The target was a thioredoxin from Alphaproteobacteria, a small disulfide-exchange protein. Its binding site consisted mostly of loops, flanked by helix and strand residues.

Target sequence: MTTATSHTLVCTECGQLNRVPAGKALSQGKCGTCGVTLATKKPRDIDGAMLSKLMAKDTGMYVLDLWAPWCGPCRMMAPSYAQTAEALGDQVRFFKLNTDENQQAAGRFNIRGIPTLIAFKDGKQAGIQSGAMQKPQLMAWTGQTLGIPQG

Starting nanobody sequence: EVQLVESGGGLVQPGGSLTLSCAASGSSFQNYTMAWYRQAPGKKRELVAGIDPGGWEVYMDSVKGRFTISRDNAKNSVYLQMNSLRAEDTAVYYCAAVLKLPGNYTFNDMYWGQGTLVTVSS

Predicted starting complex, target first:
Amino acid sequence: MTTATSHTLVCTECGQLNRVPAGKALSQGKCGTCGVTLATKKPRDIDGAMLSKLMAKDTGMYVLDLWAPWCGPCRMMAPSYAQTAEALGDQVRFFKLNTDENQQAAGRFNIRGIPTLIAFKDGKQAGIQSGAMQKPQLMAWTGQTLGIPQG
Amino acid sequence: EVQLVESGGGLVQPGGSLTLSCAASGSSFQNYTMAWYRQAPGKKRELVAGIDPGGWEVYMDSVKGRFTISRDNAKNSVYLQMNSLRAEDTAVYYCAAVLKLPGNYTFNDMYWGQGTLVTVSS
């Protein structure tokens, strides 16, 4: 006996809540209101208002990169973050929050430095990691933190 | 525990130039990322340019090619050379300092000056 399980995913384009069946690749899901693909396998910039809605309503797996334009290590990590998003983007959405433009939202995490990555699963923070990482480390951390096989 | 004092603001005609200076007091200037922010009336404060301890520079798009940030660690100073000024550059300019740690920065020790006014008007 199998009961279908779904996740609530917030569309980061229009804010609409979308139910997505468990096991469906995220790149195959479209927002029921605005029609955009719910996950593009690329990092997506979000603002503090969208982050608040994600934290309140979204039950999927996502990673948040807290960064700023003046941060050299953040810039050095950005290509690896994009490569990780391409590799894991059917299971995990990858977001970026510019902390200079969203200081109140970033402040809620009491971080001591950037870049800082925060992983979310099932409506809860699943882990946090400070410091720049390259693709092998990002893949390993994301998989361990969110419980994803790295096969 | 770093104190920042800006100078060099004033009235200038469009197309003109100004150099802003920020003198820092306190220890460990060489370990700070230094930045200039600006705030025009009715607008939120925005980053203009930044320079890290190693000399890596960042600029907002609208000032690239016109503004140059530099630092002199021996004088504990950071500078903003502003050329080809436009009316939209009118703002209060603030110097800011962010302590750089290996691989990380901290938000709890972001320090601000009191600002210097730049007015670009014909």
């Amino acid at each position: 006996m199998t009961t279908a399980t779904s996740h609530t995913l917030v569309c980061t384009e229009c804010g609409q809540l979308n139910r997505v069946p468990a096991g469906k690749a995220l790149s195959q899901g479209k927002c029921g209101t605005c029609g955009v693909t719910l996950a593009t396998k690329k990092p997506r910039d979000i603002d503090g208002a969208m982050l608040s809605k994600l934290m309140a309503k979204d039950t999927g797996m996502y990673v948040l990169d807290l960064w700023a334009p003046w941060c050299g290590p953040c810039r050095m990590m950005a290509p690896s973050y994009a490569q990780t998003a391409e590799a894991l983007g059917d299971q995990v959405r990858f977001f970026k929050l510019n902390t200079d433009e969203n200081q109140q939202a970033a402040g809620r995490f009491n971080i001591r430095g950037i870049p800082t990555l925060i992983a979310f699963k099932d409506g809860k923070q699943a882990g946090i990691q400070s410091g720049a990482m390259q693709k092998p480390q990002l893949m390993a951390w994301t998989g361990q933190t969110l419980g994803i096989p790295q096969g | 525990e770093v104190q920042l004092v800006e100078s060099g603001g004033g009235l200038v005609q469009p197309g003109g130039s100004l150099t802003l200076s920020c003198a820092a007091s306190g220890s460990s200037f060489q370990n700070y990322t230094m930045a200039w922010y600006r705030q025009a009336p009715g607008k939120k404060r925005e980053l203009v340019a930044g320079i890290d301890p190693g000399g890596w520079e960042v600029y907002m798009d609208s000032v690239k090619g016109r503004f140059t940030i530099s630092r002199d660690n021996a004088k504990n100073s950071v500078y903003l050379q502003m050329n080809s000024l436009r009316a939209e550059d009118t703002a209060v300019y603030y110097c800011a300092a962010v302590l750089k740690l290996p691989g990380n920065y901290t938000f709890n020790d972001m320090y601000w000056g009191q600002g210097t006014l730049v007015t670009v008007s014909s």

Numbering is sequential along each chain, with no antibody scheme applied. Initially, binder T33, L47, V58 and V98 surrounded target W70, and binder Y37 hydrogen-bonded to target D100. No experiments underlie the structures or binding outcomes; all are computed predictions. Each mutant was built from and compared with the best design so far, called the reference.

## Mutant 1

Y to R at position 105 and N to L at position 108, both in CDR3, weakened predicted binding. Binder Y105 had rested against target I114, while N108 had grazed target I111 and R112. No reliable pose emerged to show what replaced these contacts.

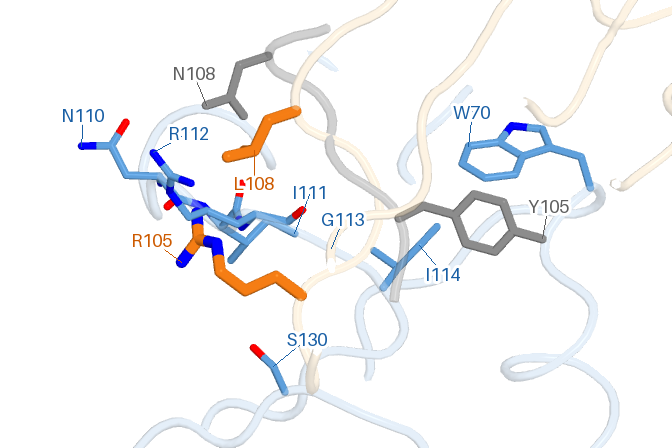
The replacements Y105R and N108L, overlaid on the earlier pose near target I111, R112 and I114, with old side chains gray, new ones orange and target residues blue. Here and below, any dashes link polar atoms that lie close in one sampled model; the discussion ignores those that don't recur across predictions.

## Mutant 2

With Y to D at position 105 and T to F at position 106, the binder was predicted to grip more loosely than the reference. Its pose was uncertain. A charge beside hydrophobic target I114 may have been unfavorable, although the added bulk near target R112 and G113 could also have contributed.

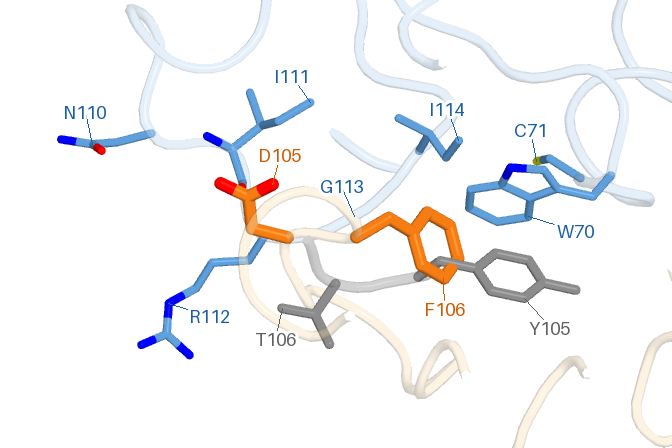
Y105D and T106F, overlaid on the earlier pose near target R112, G113 and I114.

## Mutant 3

Modeled here were W to L at position 56 and F to H at position 107, which appeared to impair binding. Binder W56, in CDR2, had lain against target R75, and F107 had brushed target W70 and R112. The new pose was unresolved, but leucine lacks the aromatic face that often suits arginine.

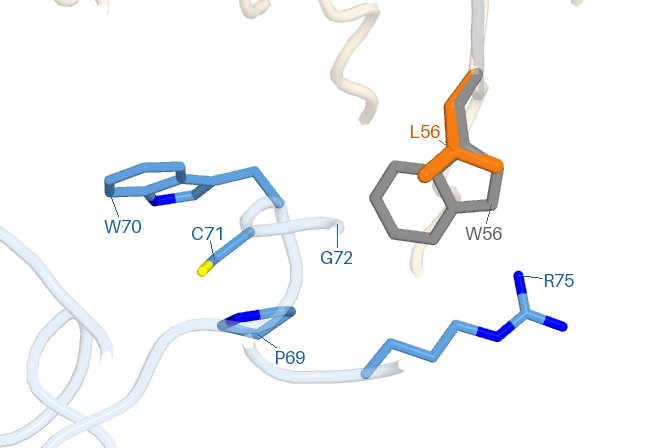
W56L, overlaid on the earlier pose near target G72 and R75.

## Mutant 4

Y to L at position 105 and F to R at position 107 lowered predicted affinity. CDR3 lost the rings that had met target I114 and skimmed target W70 and R112. Without a dependable pose, the cause remained unclear.

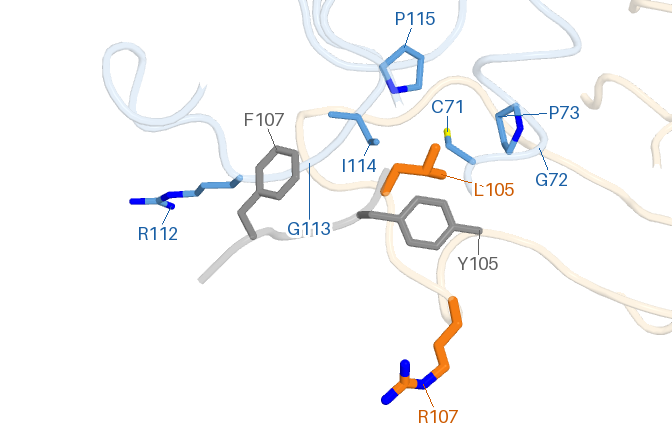
Y105L and F107R near target R112, G113 and I114.

## Mutant 5

Once T to Y at position 106 and M to K at position 110 were introduced, the binder was predicted to grip far more tightly, and it became the reference. Binder T106 had only grazed target R112 and G113, whereas Y106 packed against target W70 and P73 and formed a backbone hydrogen bond with target I114. Binder M110 had lacked stable contacts, but K110 lay against target W70 and formed a salt bridge with target D100. Binder N104 also gained contact with target P73. Ring packing and charge pairing plausibly both helped CDR3 engage, though their shares were not separable.

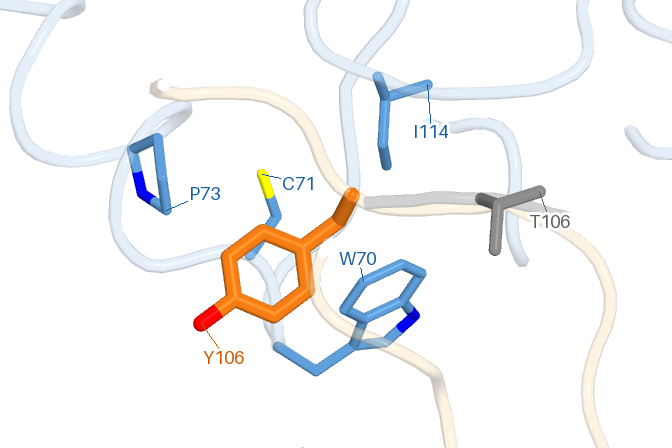
T106Y near target W70, P73 and I114, with the old binder overlaid on the new pose.

## Mutant 6

D to Q at position 109 and K to I at position 110 were modeled together and appeared to impair binding severely. Binder D109 had no regular partner, whereas K110 had paired with target D100. Isoleucine cannot form that salt bridge, a possible cause, although the pose was undetermined.

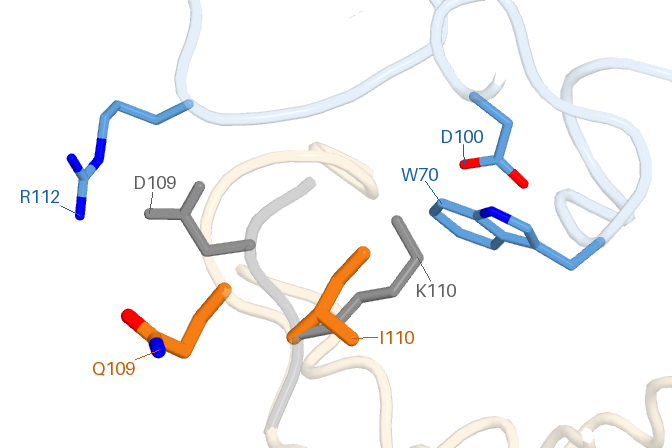
K110I and D109Q, overlaid on the earlier pose near target W70, D100 and R112.

## Mutant 7

W to S at position 56 and Y to A at position 105 greatly weakened predicted binding. Binder W56 had covered target G72 and R75, and Y105 had covered target G113, I114 and G131. The small replacements probably sacrificed packing at both patches, and no convincing pose remained.

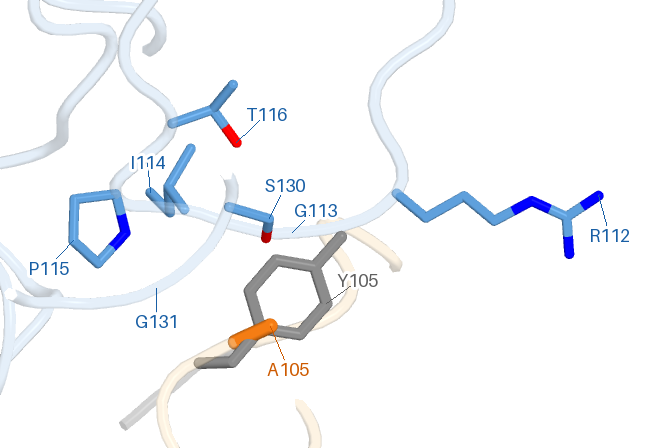
Y105A near target G113, I114 and G131.

## Mutant 8

With V to G at position 98 and K to V at position 110, the expected grip was far looser than that of the reference. Both original CDR3 side chains had touched target W70. The mutant could not be placed reliably, but shortening them presumably uncovered that ring and cost the salt bridge to target D100.

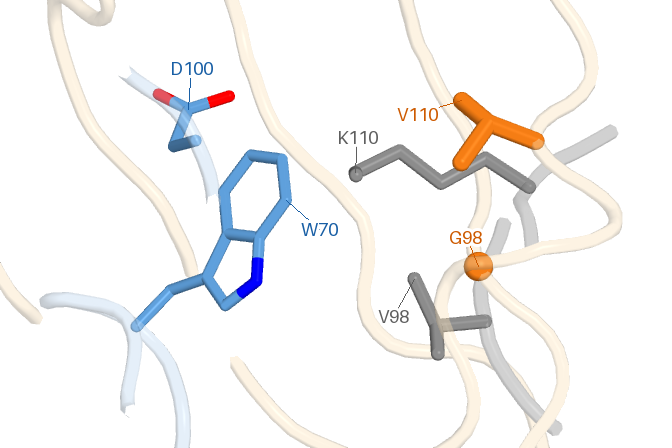
K110V and V98G near target W70 and D100.

## Mutant 9

Modeling T to R at position 33 and F to W at position 107 suggested greatly impaired binding. Binder T33, in CDR1, had lightly touched target W70, and F107 had leaned on target R112. The larger side chains may have crowded the interface, though no trustworthy pose confirmed this.

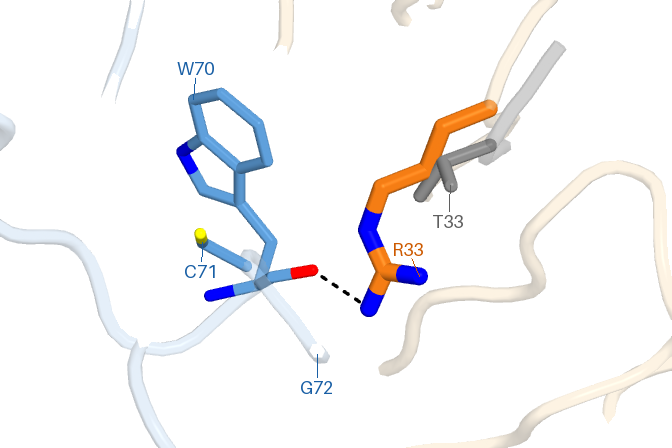
T33R near target W70, C71 and G72.

## Mutant 10

K to N at position 110 alone sharply weakened predicted binding. The pose became uncertain. Short, neutral asparagine presumably reproduced neither lysine's packing along target W70 nor its charge pairing with target D100, so polarity alone seemed insufficient here.

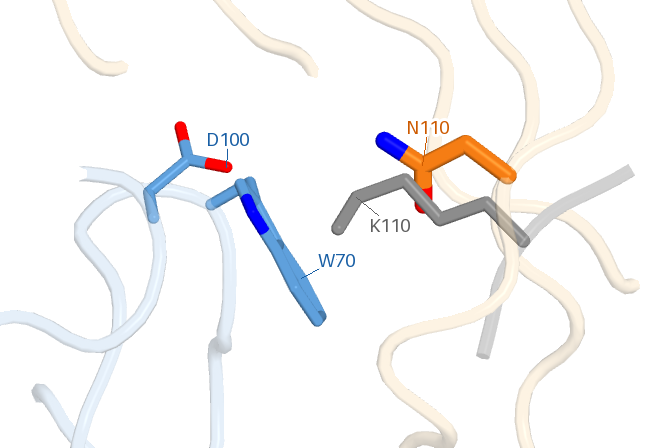
K110N near target W70 and D100.

## Mutant 11

After V to P at position 98 and Y to I at position 105, the binder was predicted to hold the target more loosely. Binder P98 still met target W70, while I105 kept target G113 and G131 but exchanged I114 for S130. A new salt bridge between binder D52 and target R75 evidently did not compensate for the changes.

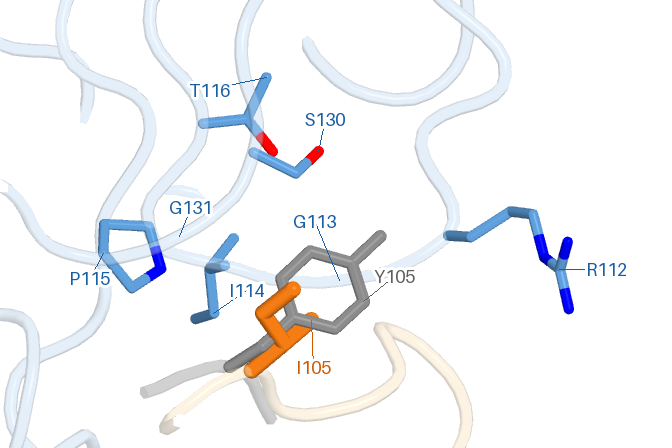
Y105I near target G113, I114, S130 and G131.

## Mutant 12

Modeled next were T to K at position 33 and N to S at position 108, which appeared to impair binding greatly. Binder N108 had shared a backbone hydrogen bond with target R112, which serine could in principle retain. That cast suspicion on the long, charged lysine near target W70, but the pose was too uncertain to assign blame.

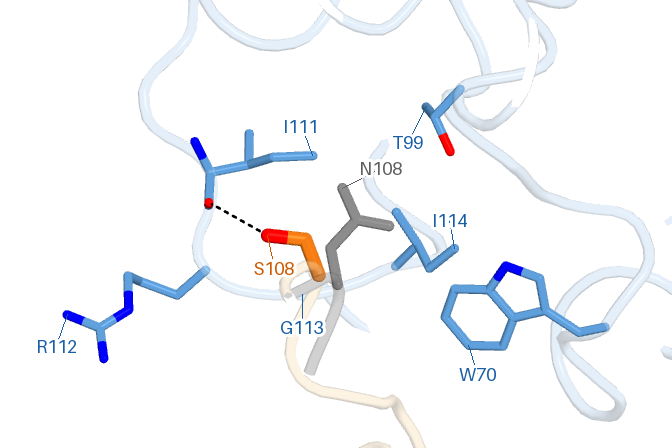
N108S near target T99, I111 and R112.

## Mutant 13

V to D at position 98 and N to I at position 104 reduced predicted affinity substantially. Binder V98 had contacted target W70, and N104 target P73. No clear pose emerged, although burying a carboxylate beside tryptophan would plausibly be costly.

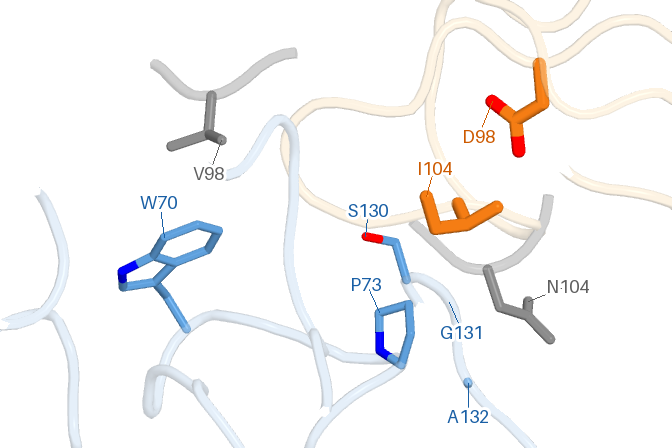
N104I and V98D near target W70 and P73.

## Mutant 14

With N to T at position 104 and Y to F at position 106, the computed grip was looser than that of the reference. Binder F106 kept the contact with target W70 and the backbone bond to target I114 but lost target P73, which binder T104 only skimmed. Poorer coverage of that proline may explain the decline.

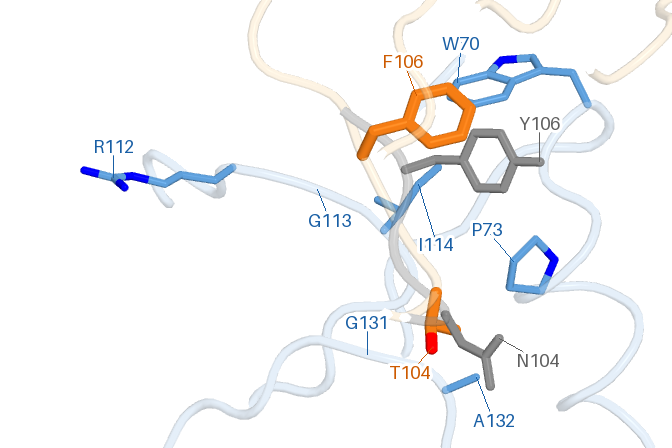
Y106F and N104T near target W70, P73 and I114.

## Mutant 15

E to T at position 57 and N to L at position 108 were modeled together and appeared to enhance binding, giving a new reference. Binder L108 preserved the backbone bond to target R112 and added packing against target T99, I111 and I114, a largely nonpolar patch suited to leucine. Position 57, in CDR2, made no lasting contact before or after. Leucine thus offered the more visible explanation, although it was not tested alone.

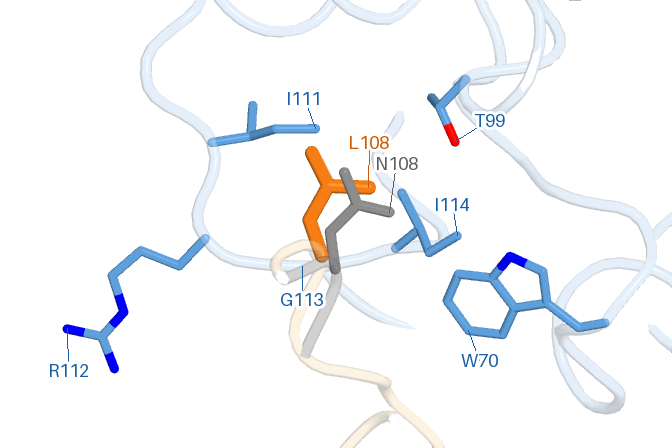
N108L near target T99, I111, R112 and I114.

## Mutant 16

F to M at position 107 and K to H at position 110 left predicted binding about the same, and the reference was retained. Binder M107 only brushed target R112, where F107 had packed. Binder H110 stayed against target W70 without the salt bridge to target D100, suggesting that the bridge was dispensable in this setting.

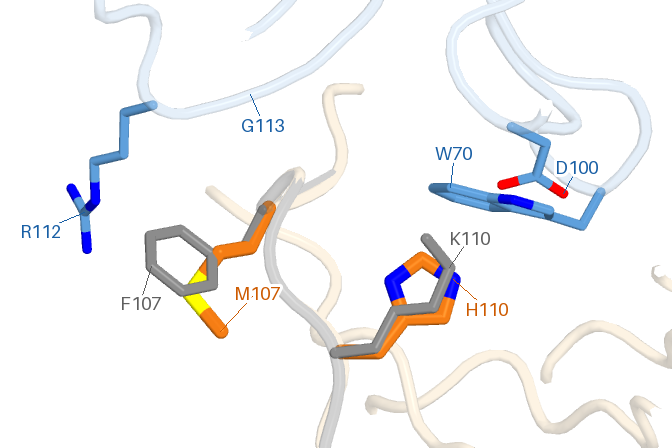
K110H and F107M near target W70, D100 and R112.

## Mutant 17

Once Y to M at position 105 was introduced, the binder was predicted to grip more tightly, and the replacement was carried forward. Binder M105 kept target I114, S130 and G131 but lost G113, while binder L108 lost target I114. These contacts did not explain the gain; flexible methionine may simply have fitted the surface better.

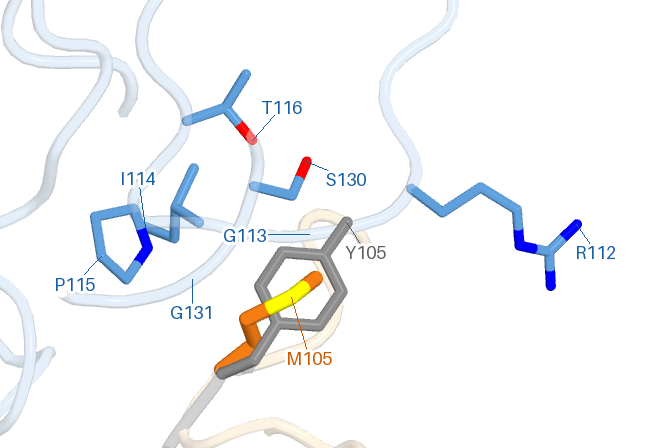
Y105M near target I114, S130 and G131.

## Mutant 18

Modeled here were V to A at position 98 and F to R at position 107, which appeared to enhance binding; both were kept. Binder A98 still met target W70, while R107 gave up phenylalanine's packing against target R112 and only grazed the site. The contacts offered no clear reason for the improvement. The same arginine had accompanied a loss in mutant 4, with a different partner replacement and reference.

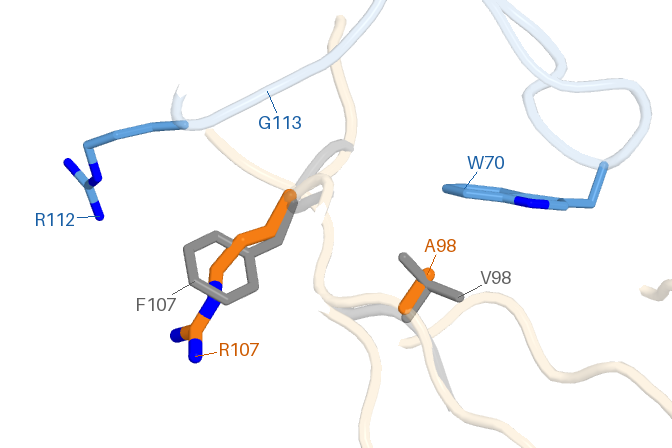
F107R and V98A near target W70, R112 and G113.

## Final design and target preferences

Mutant 18 was the best design overall, with a confidently modeled interface and far stronger predicted binding than the start.

Final sequence: EVQLVESGGGLVQPGGSLTLSCAASGSSFQNYTMAWYRQAPGKKRELVAGIDPGGWTVYMDSVKGRFTISRDNAKNSVYLQMNSLRAEDTAVYYCAAALKLPGNMYRLDKYWGQGTLVTVSS

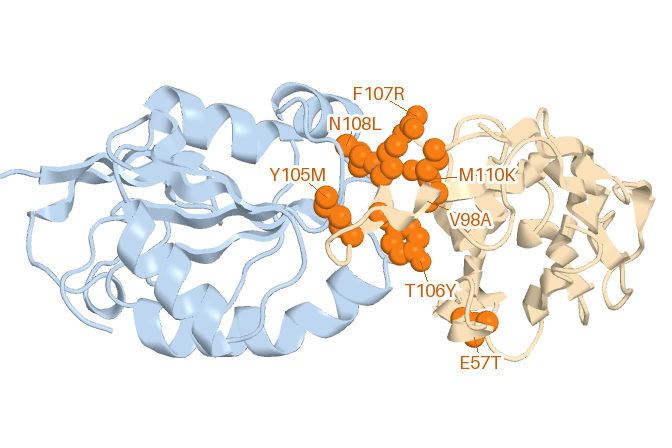
The final complex, with the target pale blue, the binder pale orange and side chains that differ from the start as orange spheres.

The predictions favored enclosing target W70 with binder T33, L47, A98, Y106 and K110, while framework Y37 hydrogen-bonded to target W70 and D100. Within CDR3, they favored tyrosine at 106 and asparagine at 104 against target P73, methionine at 105 over target S130 and G131, and leucine at 108 against target T99 and I111. Backbone bonds from binder positions 106 and 108 tied the loop to target I114 and R112. Binder position 98 suited a small nonpolar side chain, and position 110 suited lysine, with histidine tolerated in one pairing. Binder W56 remained against target G72 and R75, whereas position 107 did not require a ring.

The clearest replacement to avoid was asparagine at binder position 110. On the weaker evidence of paired replacements, the predictions also disfavored isoleucine or valine at 110, long cationic residues at 33, smaller residues at 56, glycine, proline or aspartate at 98, and charged, very small or branched aliphatic residues at 105.